Antibody Fv variants against a Paenibacillus penicillinase repressor

The target was the penicillinase repressor from Paenibacillus: MTDVEKKVLRILWNQYKTAWVRPDVKRISWLSGRTVEQLRKIVLCLVKDGYVEVRRDELRVIQGLEQKAPQKTAMELRID

The starting Fv, numbered sequentially along each chain (prefixes H: and L:, with target residues unprefixed), was: VH: QVQLVQSGAEVKKPGASVKVSCKASGYDIELLTINWVRQAPGQGLEWMGWIVPFRGATDYAQKVQGRVTMTADTSTSTAYMDLRSLRSDDTAVYYCARDRGAFYYIGLDVWGQGTTVTVSS VL: DIVMTQTPLSLSVTPGQPASISCKSSQSIVTSDGNTKLYWYLQKPGQPPQLLIYEVSNRASGVPDRFSGSGSGTDFTLKISRVEAEDVGIYYCMQDLNGRDTFGQGTKVEIK

Predicted complex (target, then binder):
């Protein structure tokens, strides 16, 4: 997971935890420094990696970025 | 440039099944929710359900629950609607329509051309 | 299901004159965070529907500013400030409160 994806996931977690929400797009754009179109692509990656799920205009974080040893770096090192 | 292109017209007998396809072009993979909406001759629009192609999650209108299955193949960017146990009142034009998902949801912003399904003896 | 009721069901308008379409929901369609899930579509003759207005009052891309939406709670209105020949068709309101869409019956708009 890229640094920008981690930042966006952390923002979504801090704003909403695991609740189903319609995200405040302007606020997330402002907090992340990304355009809405960039955010859509980033959220696509988070969904593919299993951190976020979506339905229509709602999303929820499945799991946040906990400071675990098996974060992106541990997962990348285990590329078999 | 996003387009939804549906399969051709179908003529079916009561009791049969129909499977309509909806191919997205312009992008291969997005957070699309593909909706299916039908319109009987001279009637209004009736939502049938949606599918999230990436996860296969679905929700169906109560009127068709139990007779409909919506599926998707993300490798071909194609959604499918399978309606079983057809009756004459299932005669309609069937549309697929997308929404953009989270962060830019504005309703059903792209519609397929429609697929006419005729159910008659 | 949430029932959407449109009035009138048919409307005949002189070109250049305004038109107004009412849509009433059987219950509130406002989310807990204050978003009102009401949408308007136009189906021109022989075409699939097209999105006009999302979330009560926002025009979709490419929709002329003669189209405007308003309303709150359960009562909503689509207005066309000056009807043109290309506006002919059937207008539908739709609610999307819980992701289980329902449409109004449609309002056919014709030119006199």
């Amino acid at each position: 997971m890229t640094d920008v994806e981690k930042k966006v996931l952390r923002i979504l977690w801090n704003q909403y935890k695991t609740a189903w929400v319609r995200p405040d797009v302007k606020r997330i754009s402002w907090l992340s420094g990304r355009t809405v179109e960039q955010l859509r692509k980033i959220v696509l990656c988070l969904v593919k990696d299993g951190y976020v799920e979506v339905r229509r205009d709602e999303l929820r974080v499945i799991q946040g970025l906990e400071q675990k040893a098996p974060q992106k770096t541990a997962m990348e090192l285990r590329i078999d | 440039q996003v387009q939804l292109v549906q399969s051709g017209a179908e003529v079916k007998k009561p009791g049969a099944s129909v499977k309509v396809s909806c191919k997205a072009s312009g992008y291969d993979i997005e957070l699309l929710t593909i909706n299916w909406v039908r319109q009987a001759p001279g009637q209004g629009l009736e939502w049938m359900g949606w599918i999230v192609p990436f996860r296969g999650a679905t929700d169906y209108a109560q009127k068709v629950q139990g007779r409909v299955t919506m599926t998707a193949d993300t490798s071909t960017s194609t959604a499918y609607m399978d309606l079983r146990s057809l009756r004459s009142d299932d005669t309609a034009v069937y549309y697929c329509a997308r929404d953009r998902g989270a962060f830019y949801y504005i309703g059903l912003d792209v519609w397929g051309q429609g697929t006419t399904v005729t159910v008659s003896s | 299901d949430i029932v959407m009721t449109q009035t009138p069901l048919s409307l005949s308008v002189t070109p250049g004159q305004p038109a107004s379409i009412s849509c009433k929901s059987s219950q509130s369609i406002v989310t807990s965070d204050g978003n009102t899930k009401l949408y308007w579509y136009l189906q021109k003759p022989g075409q699939p529907p097209q999105l006009l207005i999302y979330e009560v009052s926002n025009r979709a891309s490419g929709v002329p500013d003669r189209f405007s939406g308003s309303g709150s709670g359960t009562d909503f209105t689509l207005k066309i400030s000056r009807v043109e020949a290309e506006d002919v068709g059937i207008y539908y309101c739709m609610q999307d409160l819980n992701g289980r869409d329902t449409f109004g019956q449609g309002t056919k708009v014709e030119i006199k």

All structures and binding outcomes came from computed models of the complex, not from measurements.

Round 1 tested H:Arg55Lys in CDR-H2, where the arginine only grazed Gly50 and Ile62. Predicted affinity was essentially unchanged, and the starting Fv remained the parent sequence. The lysine made no consistent contact, suggesting that this position contributed little.

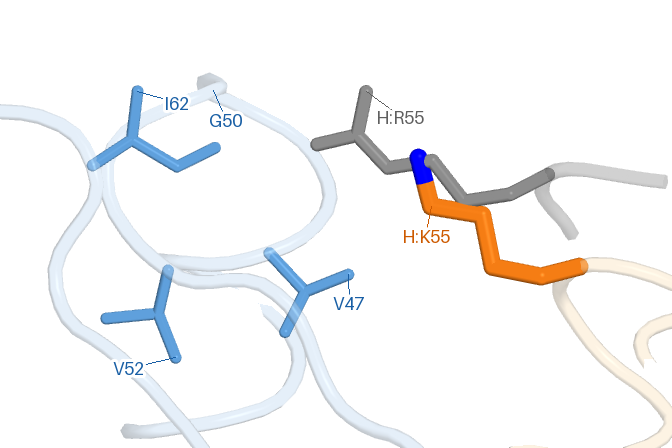
H:Arg55Lys near Val47, Gly50, Val52 and Ile62, with the old side chain gray, the new one orange and target residues blue. Only one of the repeated predictions is pictured each time, with dashes for its possible hydrogen bonds; the text counts only contacts that most of the models share.

Round 2 combined H:Thr33Leu in CDR-H1 with H:Phe103Asp in CDR-H3. The threonine had rested against Arg56, and the phenylalanine against Pro23, Val25, Ile28, Leu39, Val43 and Leu59. The variant ranked worse and was dropped. It gave no reliable model of the complex. Burying a carboxylate among nonpolar residues is usually costly, but the two mutations were not separated.

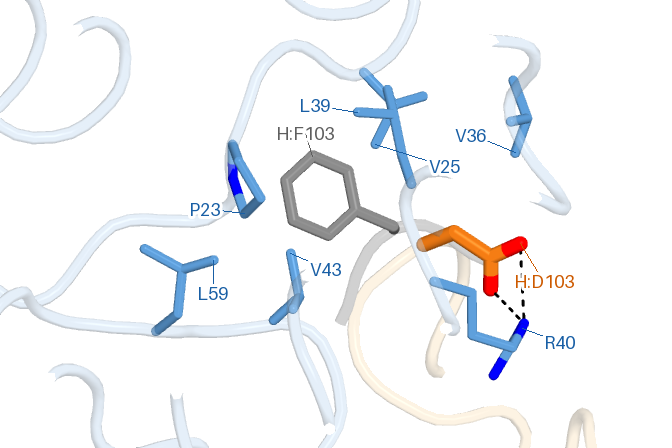
H:Phe103Asp among Pro23, Val25, Leu39, Val43 and Leu59.

In round 3, H:Phe103Gln replaced the same ring, while L:Asn35Tyr altered a CDR-L1 residue that brushed Arg22. Predicted affinity fell, and neither was kept. The binding geometry was uncertain, although a polar amide plausibly suited the hydrophobic patch poorly.

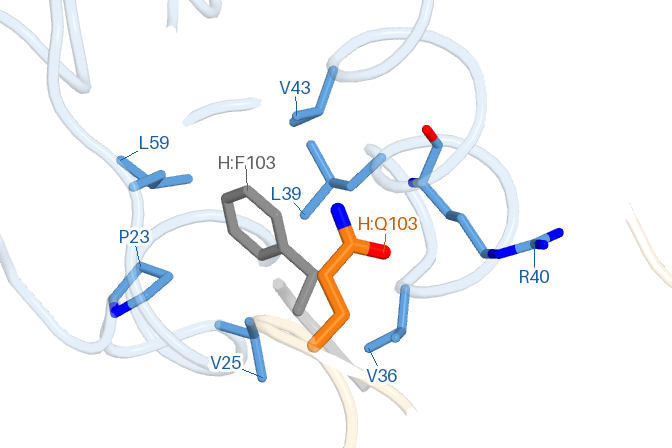
H:Phe103Gln among Pro23, Val25, Leu39, Val43 and Leu59.

Round 4 introduced L:Glu55Asp, shortening a CDR-L2 side chain that formed a salt bridge with Arg22. The variant ranked level with the parent sequence, which was retained. The aspartate lost the bridge, and H:Thr33 lost contact with Arg56, so neither interaction appeared essential.

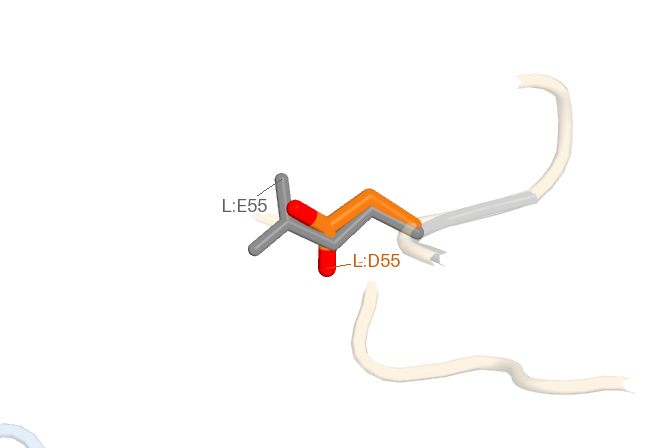
L:Glu55Asp, with the old binder superposed on the new pose and no target residue near enough to draw.

Round 5 paired H:Ala102Lys and H:Tyr105Asn in CDR-H3. The alanine had shared a backbone hydrogen bond with Arg56 and touched Asp57, Glu58 and Leu59; the tyrosine had hydrogen-bonded to Arg56 and lain against it and Asp57. The pair was inferior by the score and was discarded. No dependable pose emerged, leaving crowding by the lysine and loss of the aromatic ring as possible causes.

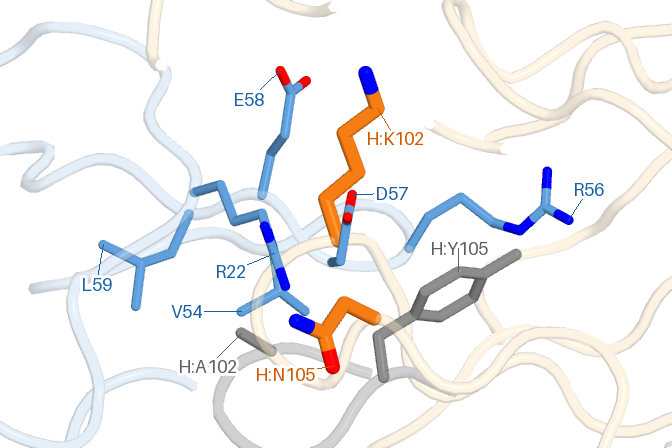
H:Ala102Lys and H:Tyr105Asn superposed on the earlier design's pose, near Arg56, Asp57, Glu58 and Leu59.

Round 6 returned to the arginine beside Gly50 and Ile62 with H:Arg55Phe. Predicted affinity held steady, and the parent sequence stood. The ring met Val47, but H:Leu31 lost contact with Val47 and H:Thr33 with Arg56, perhaps cancelling any benefit.

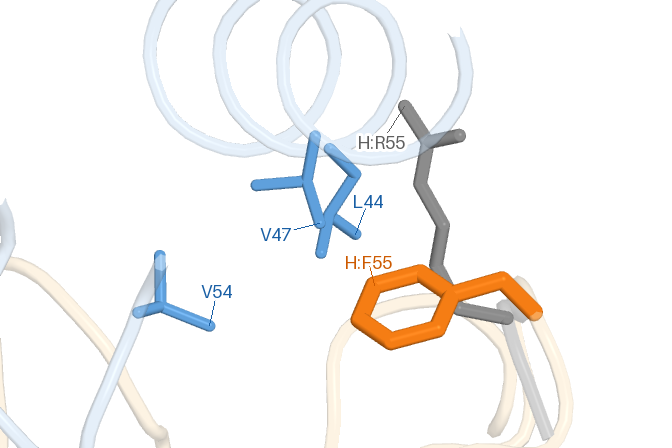
H:Arg55Phe near Leu44, Val47 and Val54, with the old binder superposed on the new pose.

Round 7 combined H:Phe54Val in CDR-H2 with L:Thr31Tyr in CDR-L1. The phenylalanine had contacted Val47 and Lys48, whereas the threonine had no stable partner. Predicted affinity rose sharply, and this variant became the parent sequence. The valine kept both contacts and added Leu44, while H:Glu30 gained contact with Leu44 and a salt bridge to Lys48. The tyrosine lay against Arg22 and hydrogen-bonded to its backbone and to Glu58. A closer fit to the target helix, a new light-chain anchor, or both could explain the gain.

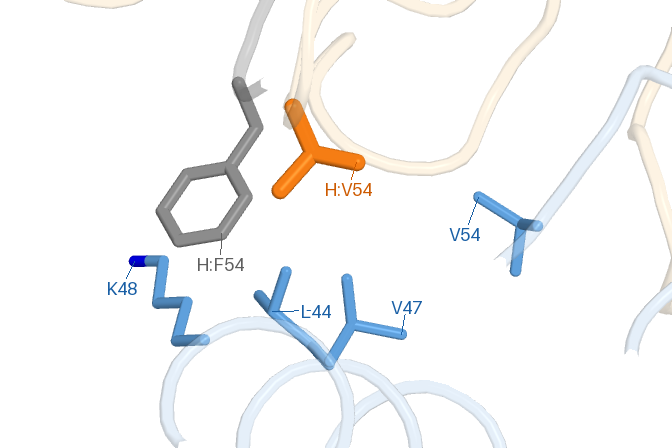
H:Phe54Val beside target Leu44, Val47, Lys48 and Val54.

Round 8 tested H:Val54Phe together with L:Asp96Tyr in CDR-L3. The valine had touched Leu44, Val47 and Lys48, and the aspartate sat near the like-charged Asp57. This variant ranked worse and was set aside. The phenylalanine lost Leu44; the tyrosine contacted Arg56 and hydrogen-bonded to Asp57, but the backbone bond from L:Gly99 to Arg56 disappeared. Either bulky ring may have disturbed the fit.

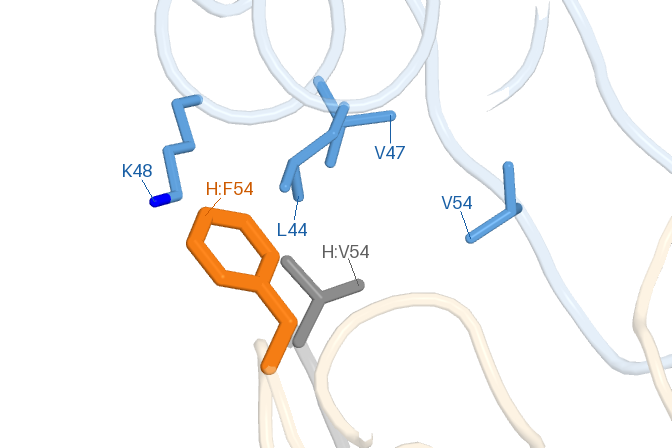
H:Val54Phe beside target Leu44, Val47, Lys48 and Val54.

Round 9 placed H:Asp99Asn and H:Phe103Met in CDR-H3. The aspartate had formed a salt bridge with Arg56, and the phenylalanine had contacted Val25, Leu39, Arg40 and Val43. Predicted affinity was lower, so the parent sequence was kept. Methionine reached the same residues, whereas asparagine hardly engaged Arg56, which also lost its bond to L:Gly99. The missing salt bridge was a plausible cause, though a cost from losing the ring could not be excluded.

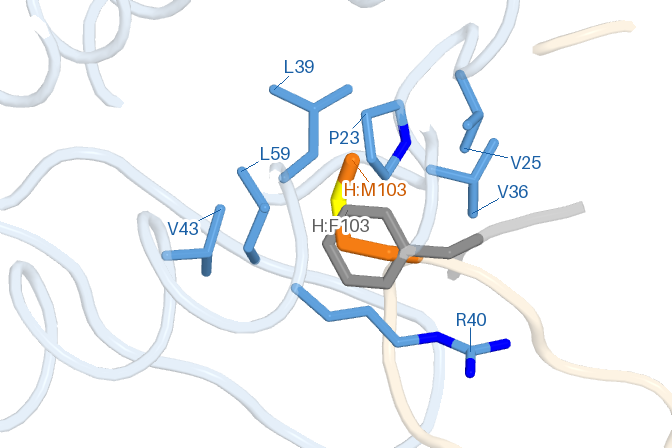
H:Phe103Met among Val25, Leu39, Arg40 and Val43.

Round 10 joined L:Asp33Glu, at a CDR-L1 position in marginal contact with Arg22, to L:Asp96Asn, at the aspartate near Asp57. The pair was comparable by the score and was not adopted. The glutamate found no lasting partner, and the asparagine hydrogen-bonded to Arg22. Loss of the bond between L:Tyr31 and Glu58 may have offset any relief of charge repulsion.

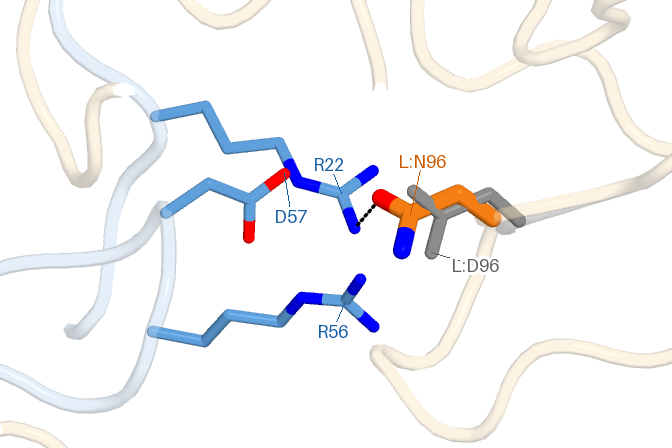
L:Asp96Asn near Arg22, Arg56 and Asp57.

In round 11, L:Asn35Glu replaced the asparagine at the edge of Arg22. Predicted affinity barely moved, and the parent sequence stayed. The glutamate leaned on Arg22 without forming a salt bridge, which may be why the complementary charge added little.

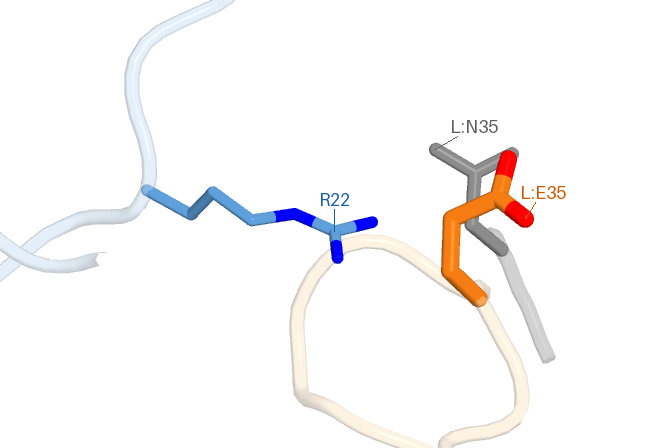
L:Asn35Glu beside Arg22.

Round 12 combined H:Trp50Val in CDR-H2 with L:Asp33Glu. The tryptophan had lain against target Arg55 and Arg56, while the aspartate only skimmed Arg22. The variant ranked far worse and was dropped. Neither new side chain held a contact. Because L:Asp33Glu had been tolerated in round 10, loss of the broad indole surface beside the arginines was the likelier cause, although it was not tested alone.

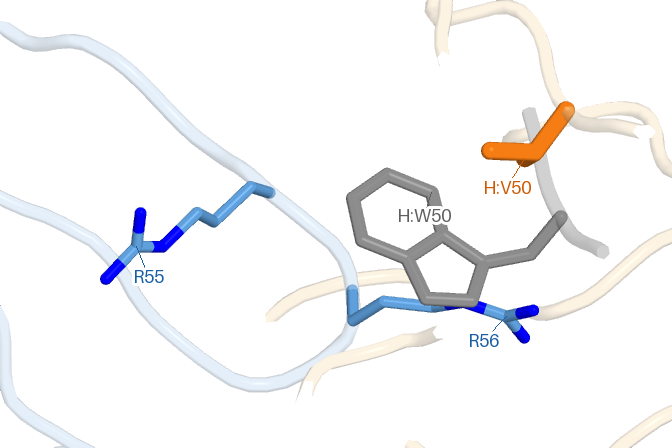
H:Trp50Val beside target Arg55 and Arg56.

Round 13 tested H:Leu32Gly at a CDR-H1 position with no persistent target contact. Predicted affinity was higher, and the mutation entered the parent sequence. Glycine made no contact either, but hydrogen bonds appeared from the H:Leu31 backbone to Arg40 and from H:Arg55 to the Lys48 backbone, and H:Phe103 regained Pro23. The effect was probably indirect, with glycine's flexibility letting the loop settle differently.

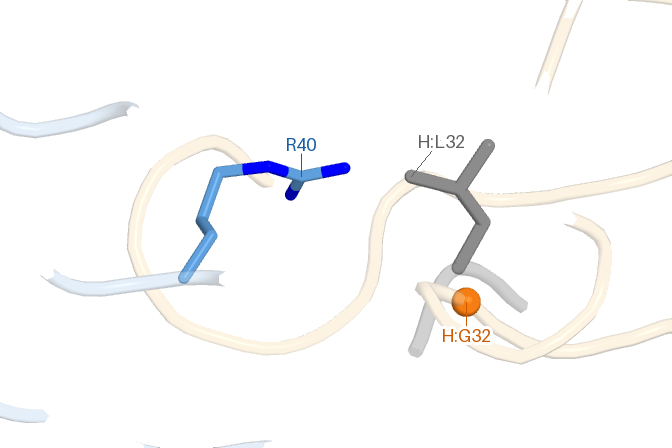
H:Leu32Gly near Arg40.

Round 14 introduced H:Ala102Pro, where the alanine touched Pro23 and Asp57 and shared a backbone hydrogen bond with Arg56. The variant ranked about equally, leaving the parent sequence in place. Proline contacted target Val54, Asp57 and Leu59, and its backbone bonded to Arg40. H:Tyr104 and H:Tyr105 gained hydrogen bonds to Glu37 and the Pro23 backbone, respectively, but those from H:Leu31 to Arg40 and H:Tyr105 to Arg56 were lost, apparently an even trade.

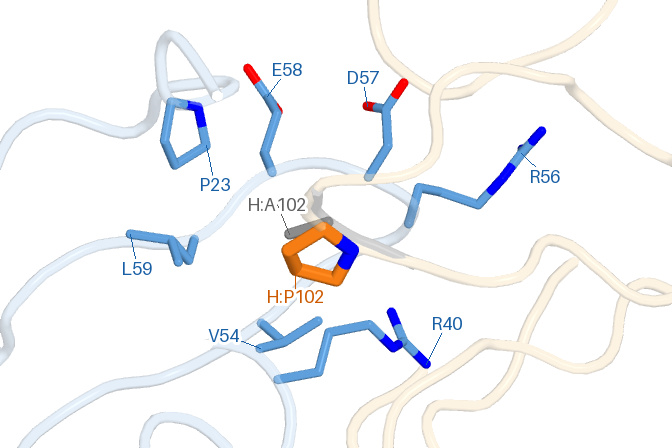
H:Ala102Pro among target Arg40, Val54, Arg56, Asp57 and Leu59.

Round 15 repeated H:Ala102Pro alongside H:Thr33Ser, at the threonine resting on Arg56. The pair was superior by the score and was carried forward. Serine still touched Arg56 and proline repeated its contacts, while H:Leu31 reached Val43 and H:Arg100 formed a salt bridge with Glu37. Since proline alone had been neutral, serine appeared to make the difference, at least in its company, perhaps because removing a methyl group eased packing.

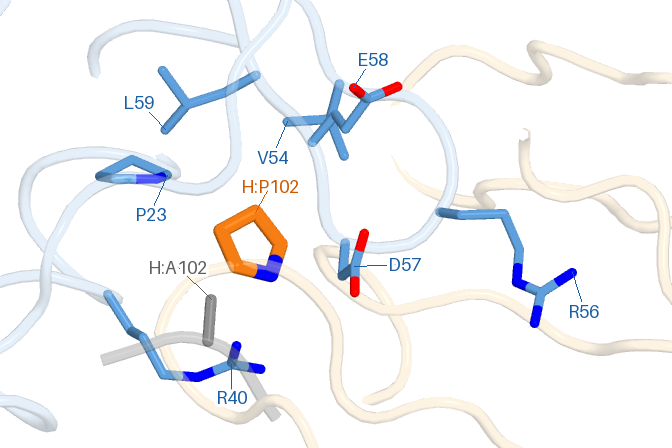
H:Ala102Pro in the double mutant, among target Arg40, Val54, Arg56, Asp57 and Leu59.

The best design overall carried H:Leu32Gly, H:Thr33Ser, H:Phe54Val, H:Ala102Pro and L:Thr31Tyr. It ranked far better than the starting Fv, and its interface was modelled with confidence.

Its sequence was: VH: QVQLVQSGAEVKKPGASVKVSCKASGYDIELGSINWVRQAPGQGLEWMGWIVPVRGATDYAQKVQGRVTMTADTSTSTAYMDLRSLRSDDTAVYYCARDRGPFYYIGLDVWGQGTTVTVSS VL: DIVMTQTPLSLSVTPGQPASISCKSSQSIVYSDGNTKLYWYLQKPGQPPQLLIYEVSNRASGVPDRFSGSGSGTDFTLKISRVEAEDVGIYYCMQDLNGRDTFGQGTKVEIK

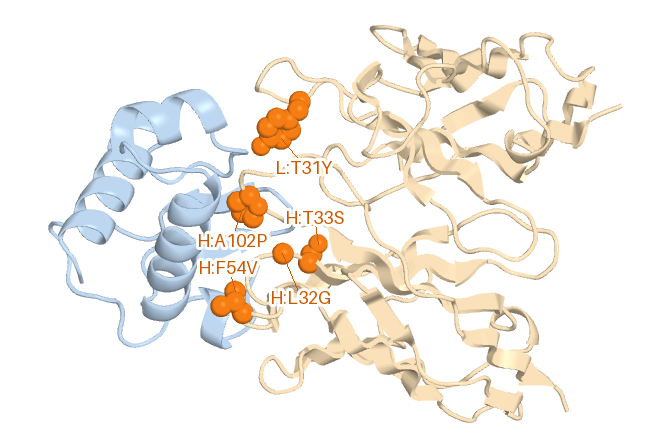
The whole final complex, with the target pale blue, the binder pale orange and side chains that differ from the start as orange spheres.

Overall, the predictions favored a binder that enclosed Arg56 with acidic side chains at H:Asp99, L:Asp96 and L:Asp101 and a broad aromatic at H:Trp50, and that covered the patch around Val25, Leu39 and Val43 with a large hydrophobic residue, H:Phe103. They also favored small residues at H:32 and H:33, the latter together with H:Pro102, and the combination of a compact H:Val54 against Leu44, Val47 and Lys48 with L:Tyr31 against Arg22 and Glu58. The substitutions tested singly at H:55, L:35 and L:55 mattered little. The changes to avoid, each seen only in a double mutant, were polar residues at H:103, a small residue at H:50, loss of the charge at H:99, lysine at H:102 with asparagine at H:105, and aromatic rings at both H:54 and L:96.